Redesigning a minibinder against a RelE/ParE family toxin

The target is a type II toxin-antitoxin system toxin of the RelE/ParE family, from Sphingomonas naphthae.

Target sequence: MRIVWTGPAEADLGVTDDYWAQYSEESADAMLLRIHSAAAFLTGMPHAGQRLEDTAARKWTVRGTNYVLLYRVIGERLDILRVHHAAEDWRTFPE

Starting minibinder: DEEEEEEEAREAFLEAAFIATYEGVKDYFRRNGLDLSDPSEIAREVFYPFIGQFIKDEETARNMYEQFVLIVRRRRR

Predicted complex (target, then binder):
């Protein structure tokens, strides 16, 4: 199963990287490593995420972080749609 | 509940393997005077020996390699 990061998801990674890099390069590395490893994990368990109501999309909380992957499975492709910081805005995802 | 614990354990293991491999490759490049920003030097001969200590499944290892390359490319910018 192949991972594809959509344009919006790539932009989300950039925002995440910029945010943590202001503290240290190591902090940004650690966060990106966790986010990218979660995507790799999902290729082995593509239905593990919670399905969002009335959509084909699923959400998965990145282990040890407040980030949530919004993703979709299309055949042998796992599309990462968004990388969302879930602290206070998690209600913006469909239920 | 046992299924949920096994899933969490597998996720934690894959995360730890990925992080350990990243640090191992960085250390290898540092010790040999190499620059991690060059994707051609992260070929299968460098990344796969490190990840292969933890991950036996070839598809999982390949996906982790591809994600690792994306992180390295971002750092190059």

Structures and rankings alike are computed here; no laboratory measurement of binding supports any of them.

1. The first mutant carried Y22H, in the binder's helix 1, and Q67H, in its helix 3. It ranked far worse than the parent sequence, the best design so far, which stayed unchanged. In the parent, Y22 hydrogen-bonded to the target's D29 and lay against its L33, while Q67 touched I3 and H36 and hydrogen-bonded to W5 and H36. With both histidines in place, the model no longer settled on a binding pose it trusted. Histidine is a smaller aromatic than tyrosine and may have covered L33 less well, but the pair was tested together, so neither mutation can be blamed alone.

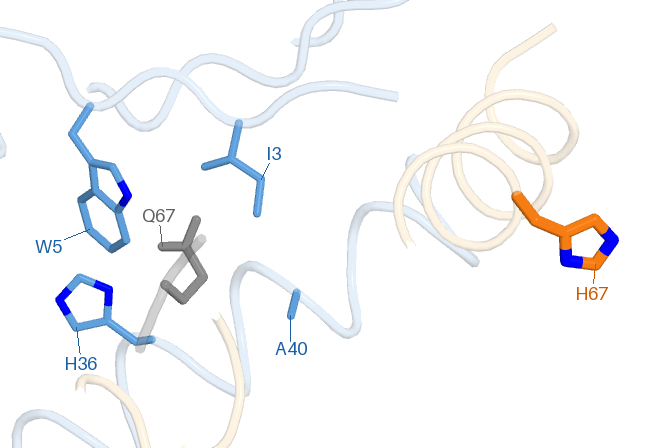
Q67H laid onto the parent pose, near target residues I3, W5, H36 and A40, with the old side chain in gray, the new one in orange and the target's residues in blue. These views use one predicted model apiece and draw its polar contacts as dashes; the text counts only contacts that most of the models share.

2. Next came E11L in helix 1 together with L70E in helix 3. This mutant also ranked far worse, and the parent sequence was kept. The binder's E11 had rested against the target's F41, W60 and R63 and hydrogen-bonded to W60; L70 had sat against H36. The modelled complex lost its confident placement. A likely reason is that leucine at 11 can offer neither the hydrogen bond to W60 nor a negative charge beside R63, though the new charge at 70 may have contributed just as much.

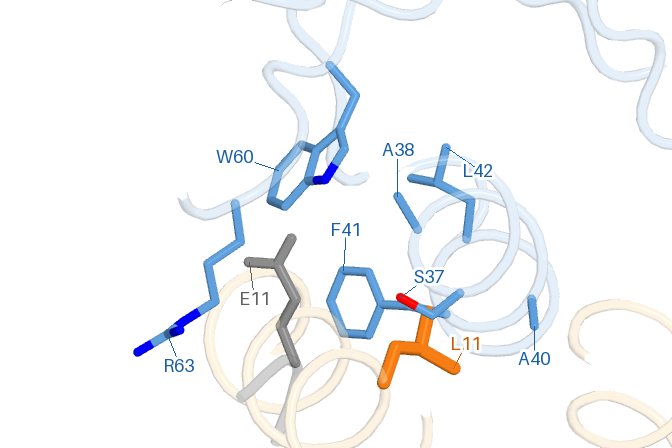
E11L laid onto the parent pose, near target residues F41, W60 and R63.

3. The third mutant combined E11R in helix 1 with R75E in helix 3. It ranked far worse, leaving the parent sequence in place. R75 had formed salt bridges with the target's D17 and D29, and E11 had sat beside R63. Both mutations reversed a charge, so each probably set like against like: arginine near R63, glutamate near the two aspartates. No reliable pose came out of the prediction, and the two effects cannot be separated.

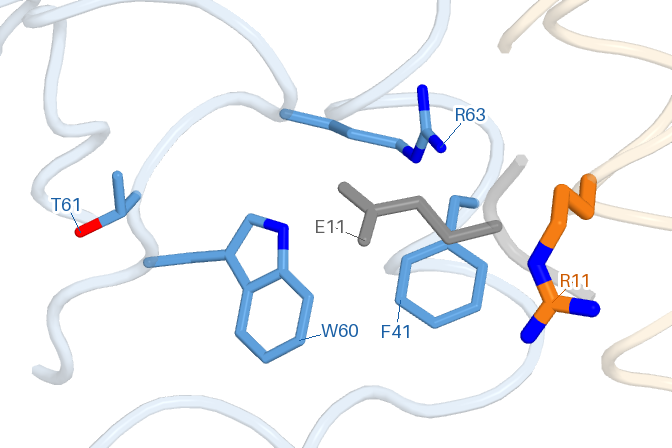
E11R laid onto the parent pose, near target residues F41, W60, T61 and R63.

4. E11D was then paired with K26W, both in helix 1. The mutant ranked far worse and was not carried forward. This time the model did give a pose to compare. D11 still touched the target's F41 and gained M45, but it lost W60, including the hydrogen bond, and R63. At 26, the lysine had made only slight contact with D29, and the tryptophan gained a hydrogen bond to it. Aspartate keeps the charge of glutamate on a shorter side chain, which may be why W60 and R63 fell out of reach.

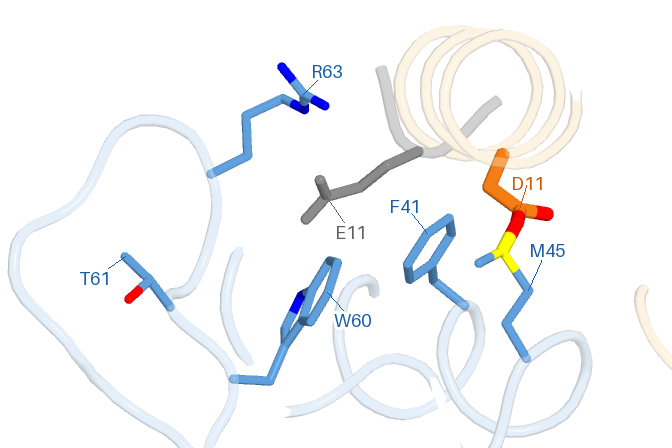
E11D near target residues F41, M45, W60 and R63.

5. L14M in helix 1 and R74Y in helix 3 followed. The mutant ranked far worse, so the parent sequence stood. Yet the contacts looked well preserved. M14 kept the target's F41 and added A40; Y74 kept L13 and D17 and added G14 and L32. The binder's E7 and R10 also picked up contacts, with A48 and M45. The one listed loss was the hydrogen bond from the binder's N63 to T43. That seems too little to account for so large a drop, and the contacts leave the result largely unexplained.

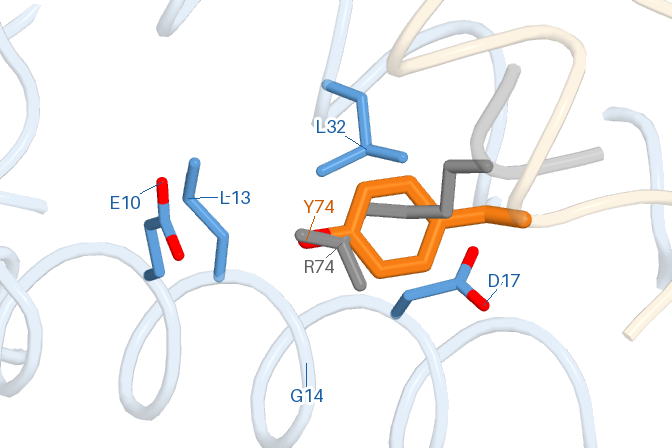
R74Y near target residues E10, L13, G14, D17 and L32.

6. A12E in helix 1 was tested with M64L in helix 3. This mutant ranked better, and both mutations passed into a new parent sequence. A12 had merely rested against the target's R63; E12 kept that contact and added a salt bridge. M64 had made only marginal contact with A40, whereas L64 sat firmly against it. Placing a negative charge beside an arginine is a sensible explanation, but the leucine may deserve part of the credit.

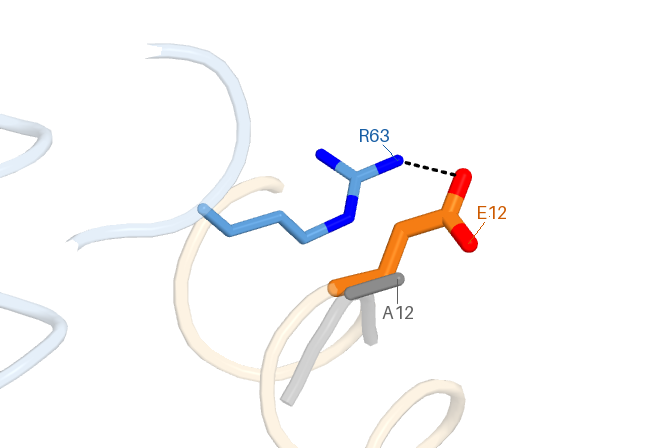
A12E near target residue R63.

7. On the new parent, Y22W in helix 1 was combined with R75V in helix 3. The mutant ranked far worse and was dropped. Y22 had hydrogen-bonded to the target's D29 and lain against D29 and L33; R75 had formed salt bridges with D17 and D29 and rested against E25. The prediction lost its confident pose. Valine carries no charge, so it could not answer the acidic residues around position 75, which probably hurt, although the tryptophan's share is unknown.

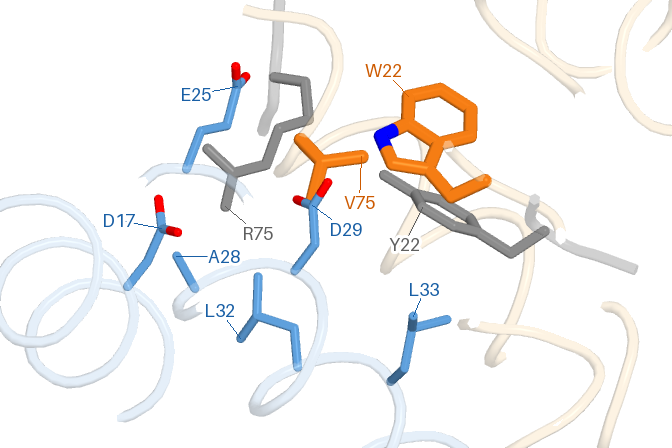
Y22W and R75V laid onto the parent pose, near target residues D17, E25, D29 and L33.

8. R10Q in helix 1 and N63Q in helix 3 were introduced together. The result ranked far worse, and the parent sequence remained. R10 had sat against the target's F41. N63 had touched I3 and hydrogen-bonded both to T43 and to the backbone of M1. Glutamine has the same amide group as asparagine on a longer side chain, so it may not have fitted the same hydrogen bonds. Since no dependable pose was returned, that remains a guess.

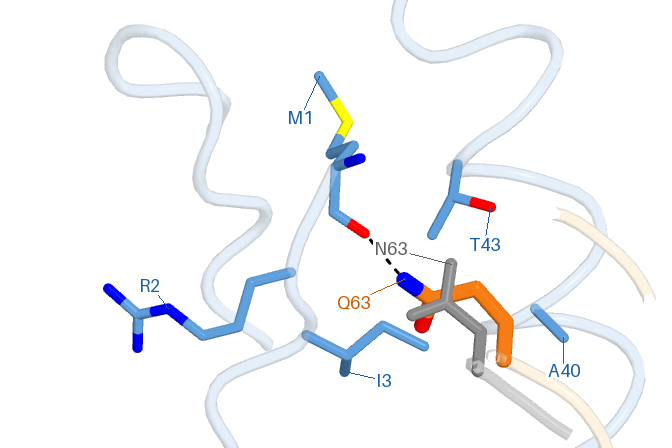
N63Q near target residues M1, I3, A40 and T43.

9. The next mutant changed two helix 1 residues near the start of the chain, with E7P and R10Y. It ranked better, and both mutations were carried forward. E7 had touched only the target's M45; P7 reached F41, M45 and W60. R10 had rested against F41, and Y10 covered both F41 and M45. Exchanging two charged side chains for a nonpolar one and an aromatic one probably suits this largely nonpolar patch. The two were never tested apart.

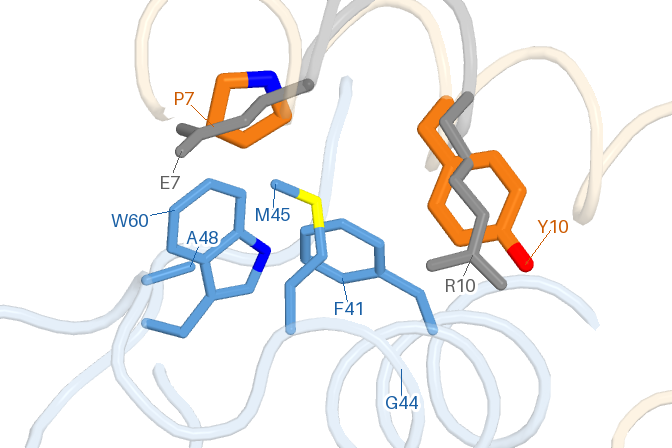
E7P and R10Y near target residues F41, M45 and W60.

10. E11A in helix 1 was paired with T60I in helix 3. The mutant ranked far worse, and the parent sequence held. E11 had by now added a hydrogen bond to the backbone of the target's R63 to its other contacts there; A11 kept only F41. I60 made just glancing contact with A40, T43 and G44, where T60 had none that lasted. The binder's E12 gained a salt bridge with R63, but E15 lost its own, and P7 lost F41. Alanine's small, uncharged side chain cannot replace what glutamate did at 11, the most probable source of the drop.

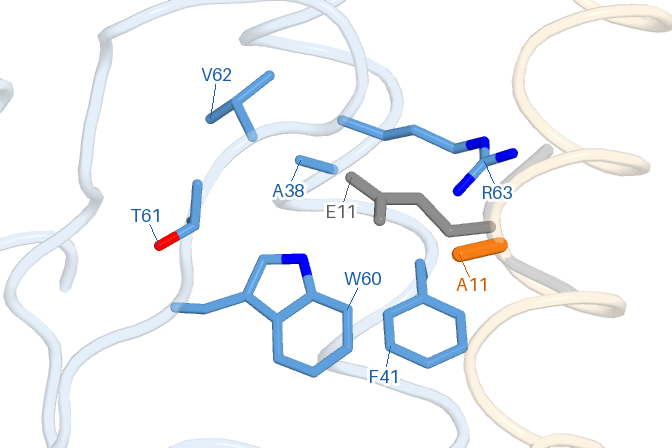
E11A near target residues F41, W60 and R63.

11. The neighbouring mutations E15A and A16D, both in helix 1, came next. The mutant ranked worse, and neither was kept. E15 had formed salt bridges with the target's R34 and R63. A15 still touched R34, and its backbone hydrogen-bonded to S37, while D16 made a new salt bridge with R34. E12 also gained one with R63. Against that, Y10 lost M45, Y22 lost its hydrogen bond to D29, and N63 lost the one to the backbone of M1. Moving the negative charge one residue along seems to have been an imperfect substitute.

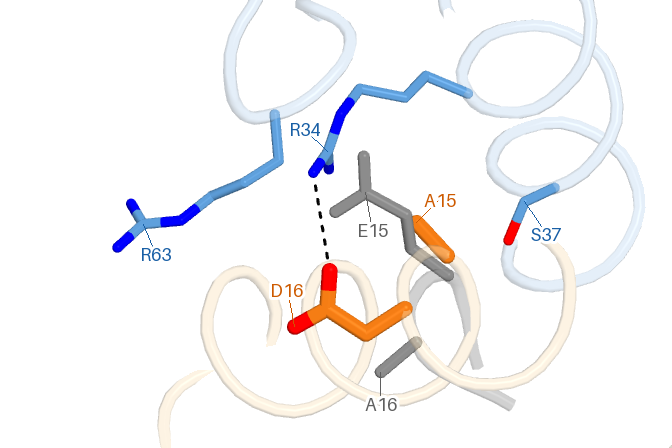
E15A and A16D near target residues R34, S37 and R63.

12. L14H and Y22W, both in helix 1, were tried together. This mutant ranked far worse, so the parent sequence was retained. L14 had rested against the target's F41, and H14 found no lasting contact at all. W22 made only faint contact with D29, losing both the hydrogen bond and L33. Histidine is more polar than leucine and probably suits the nonpolar surface of F41 less well, but the losses at 22 came at the same time.

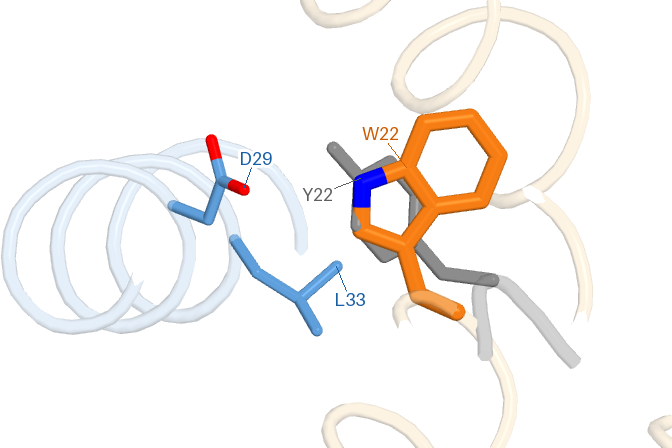
Y22W near target residues D29 and L33.

13. Two adjacent helix 3 residues changed next, with L70D and I71V. The mutant ranked far worse and was set aside. L70 had sat against the target's H36, and I71 against L32, L33 and H36. The model could not place the altered binder with confidence. Aspartate puts a charge where a nonpolar side chain had been, which looks the more disruptive of the two changes, though this mutant cannot prove it.

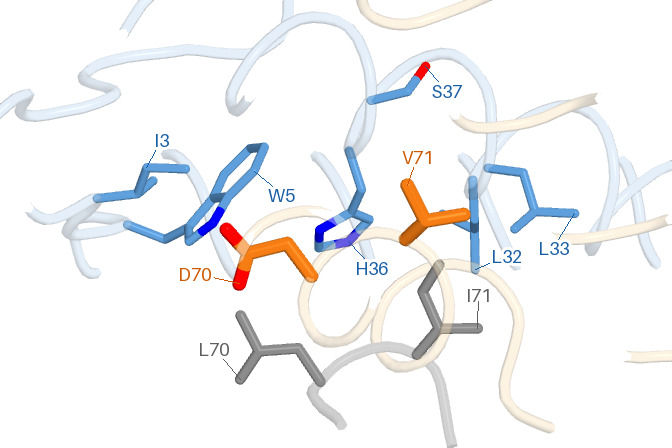
L70D and I71V laid onto the parent pose, near target residues L32, L33 and H36.

14. E8K in helix 1 was combined with R74Q in helix 3. It ranked far worse, and the parent sequence was unchanged. E8 had rested against the target's W60. R74 had formed a salt bridge with E10 and touched L13 and D17. Glutamine is neutral, so the salt bridge could not survive, a plausible cause of the loss. The pose was again uncertain, and E8K may have done harm of its own.

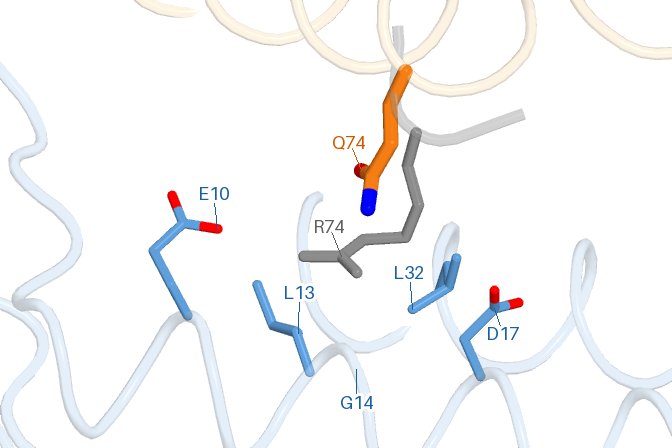
R74Q laid onto the parent pose, near target residues E10, L13 and D17.

15. E11D returned in helix 1, now with L64T in helix 3. The mutant ranked far worse, and the parent sequence stayed. The first of these put the shorter acid back where E11 met the target's F41, W60 and R63; the second replaced the leucine resting against A40. No trustworthy pose emerged. Threonine is smaller and more polar than leucine, so it probably covers A40 less well, while E11D had already accompanied one large drop.

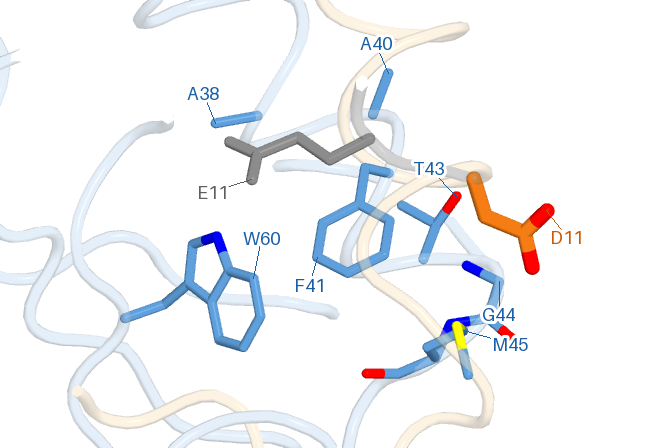
E11D laid onto the parent pose, near target residues F41, M45 and W60.

16. The last mutant joined I19T in helix 1 to I71V in helix 3. It ranked far worse and was not adopted. I19 had rested against the target's L33, and I71 against L32, L33 and H36. Both mutations trim nonpolar side chains facing the same leucine, which may have weakened the predicted packing there. With no confident pose, the contacts cannot show which mattered more.

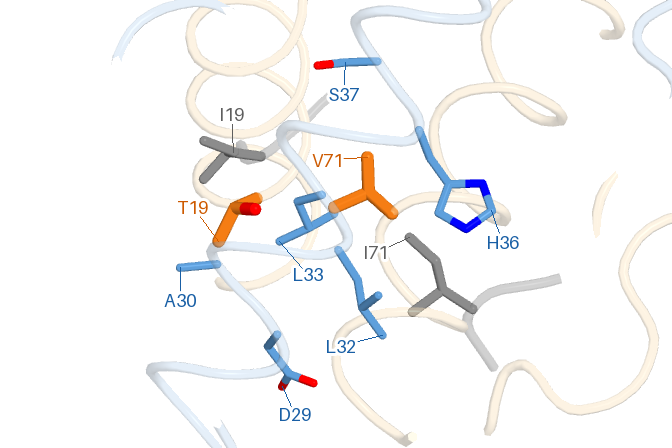
I19T and I71V laid onto the parent pose, near target residues L32, L33 and H36.

The best design overall is therefore the parent sequence left by the ninth mutant, carrying E7P, R10Y, A12E and M64L. It ranked far better than the starting minibinder, and its modelled interface is confident.

Final design: DEEEEEPEAYEEFLEAAFIATYEGVKDYFRRNGLDLSDPSEIAREVFYPFIGQFIKDEETARNLYEQFVLIVRRRRR

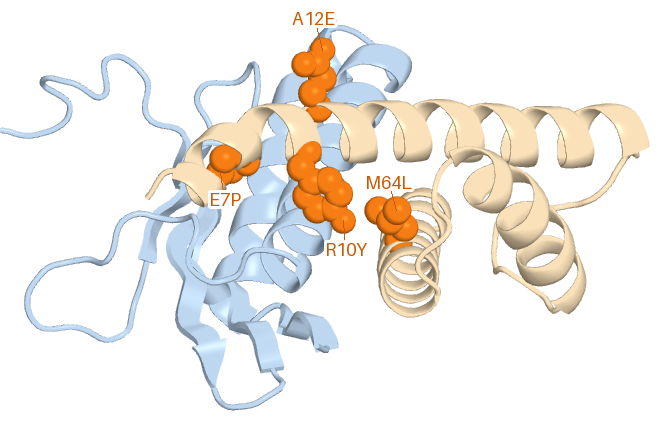
The whole final complex, with the target in pale blue, the binder in pale orange and the side chains that differ from the start as orange spheres.

What does this target want from a binder? The predictions favor a two-sided interface, with helix 1 and helix 3 each matching a different mix of charge and nonpolar surface. Around the target's F41, M45 and W60, they favor nonpolar or aromatic side chains at binder positions 7, 10 and 14. Beside R63 and R34 they favor acids, with glutamate at 11, 12 and 15. Position 11 gives the most consistent lesson: leucine, arginine, alanine and aspartate all accompanied large drops, so both the charge and the length of glutamate seem to matter, although a second mutation was always present.

Across the target's acidic residues E10, D17, E25 and D29, the predictions favor arginine at 74 and 75. Neutral or acidic replacements there came with large losses. Tyrosine at 22 both hydrogen-bonds to D29 and covers L33, and neither histidine nor tryptophan was a successful stand-in. Nonpolar side chains suit 19, 70 and 71, facing L33, H36 and L32, and leucine suits 64, against A40. Asparagine at 63 and glutamine at 67 supply hydrogen bonds near the start of the target chain and at T43, W5 and H36.

The things to avoid are acids at 70 or 75, a positive charge at 11, and shortened or more polar side chains where the binder meets nonpolar surface. Because mutations always came in pairs, these are well-supported leanings at best, and single mutations would be the natural way to test them.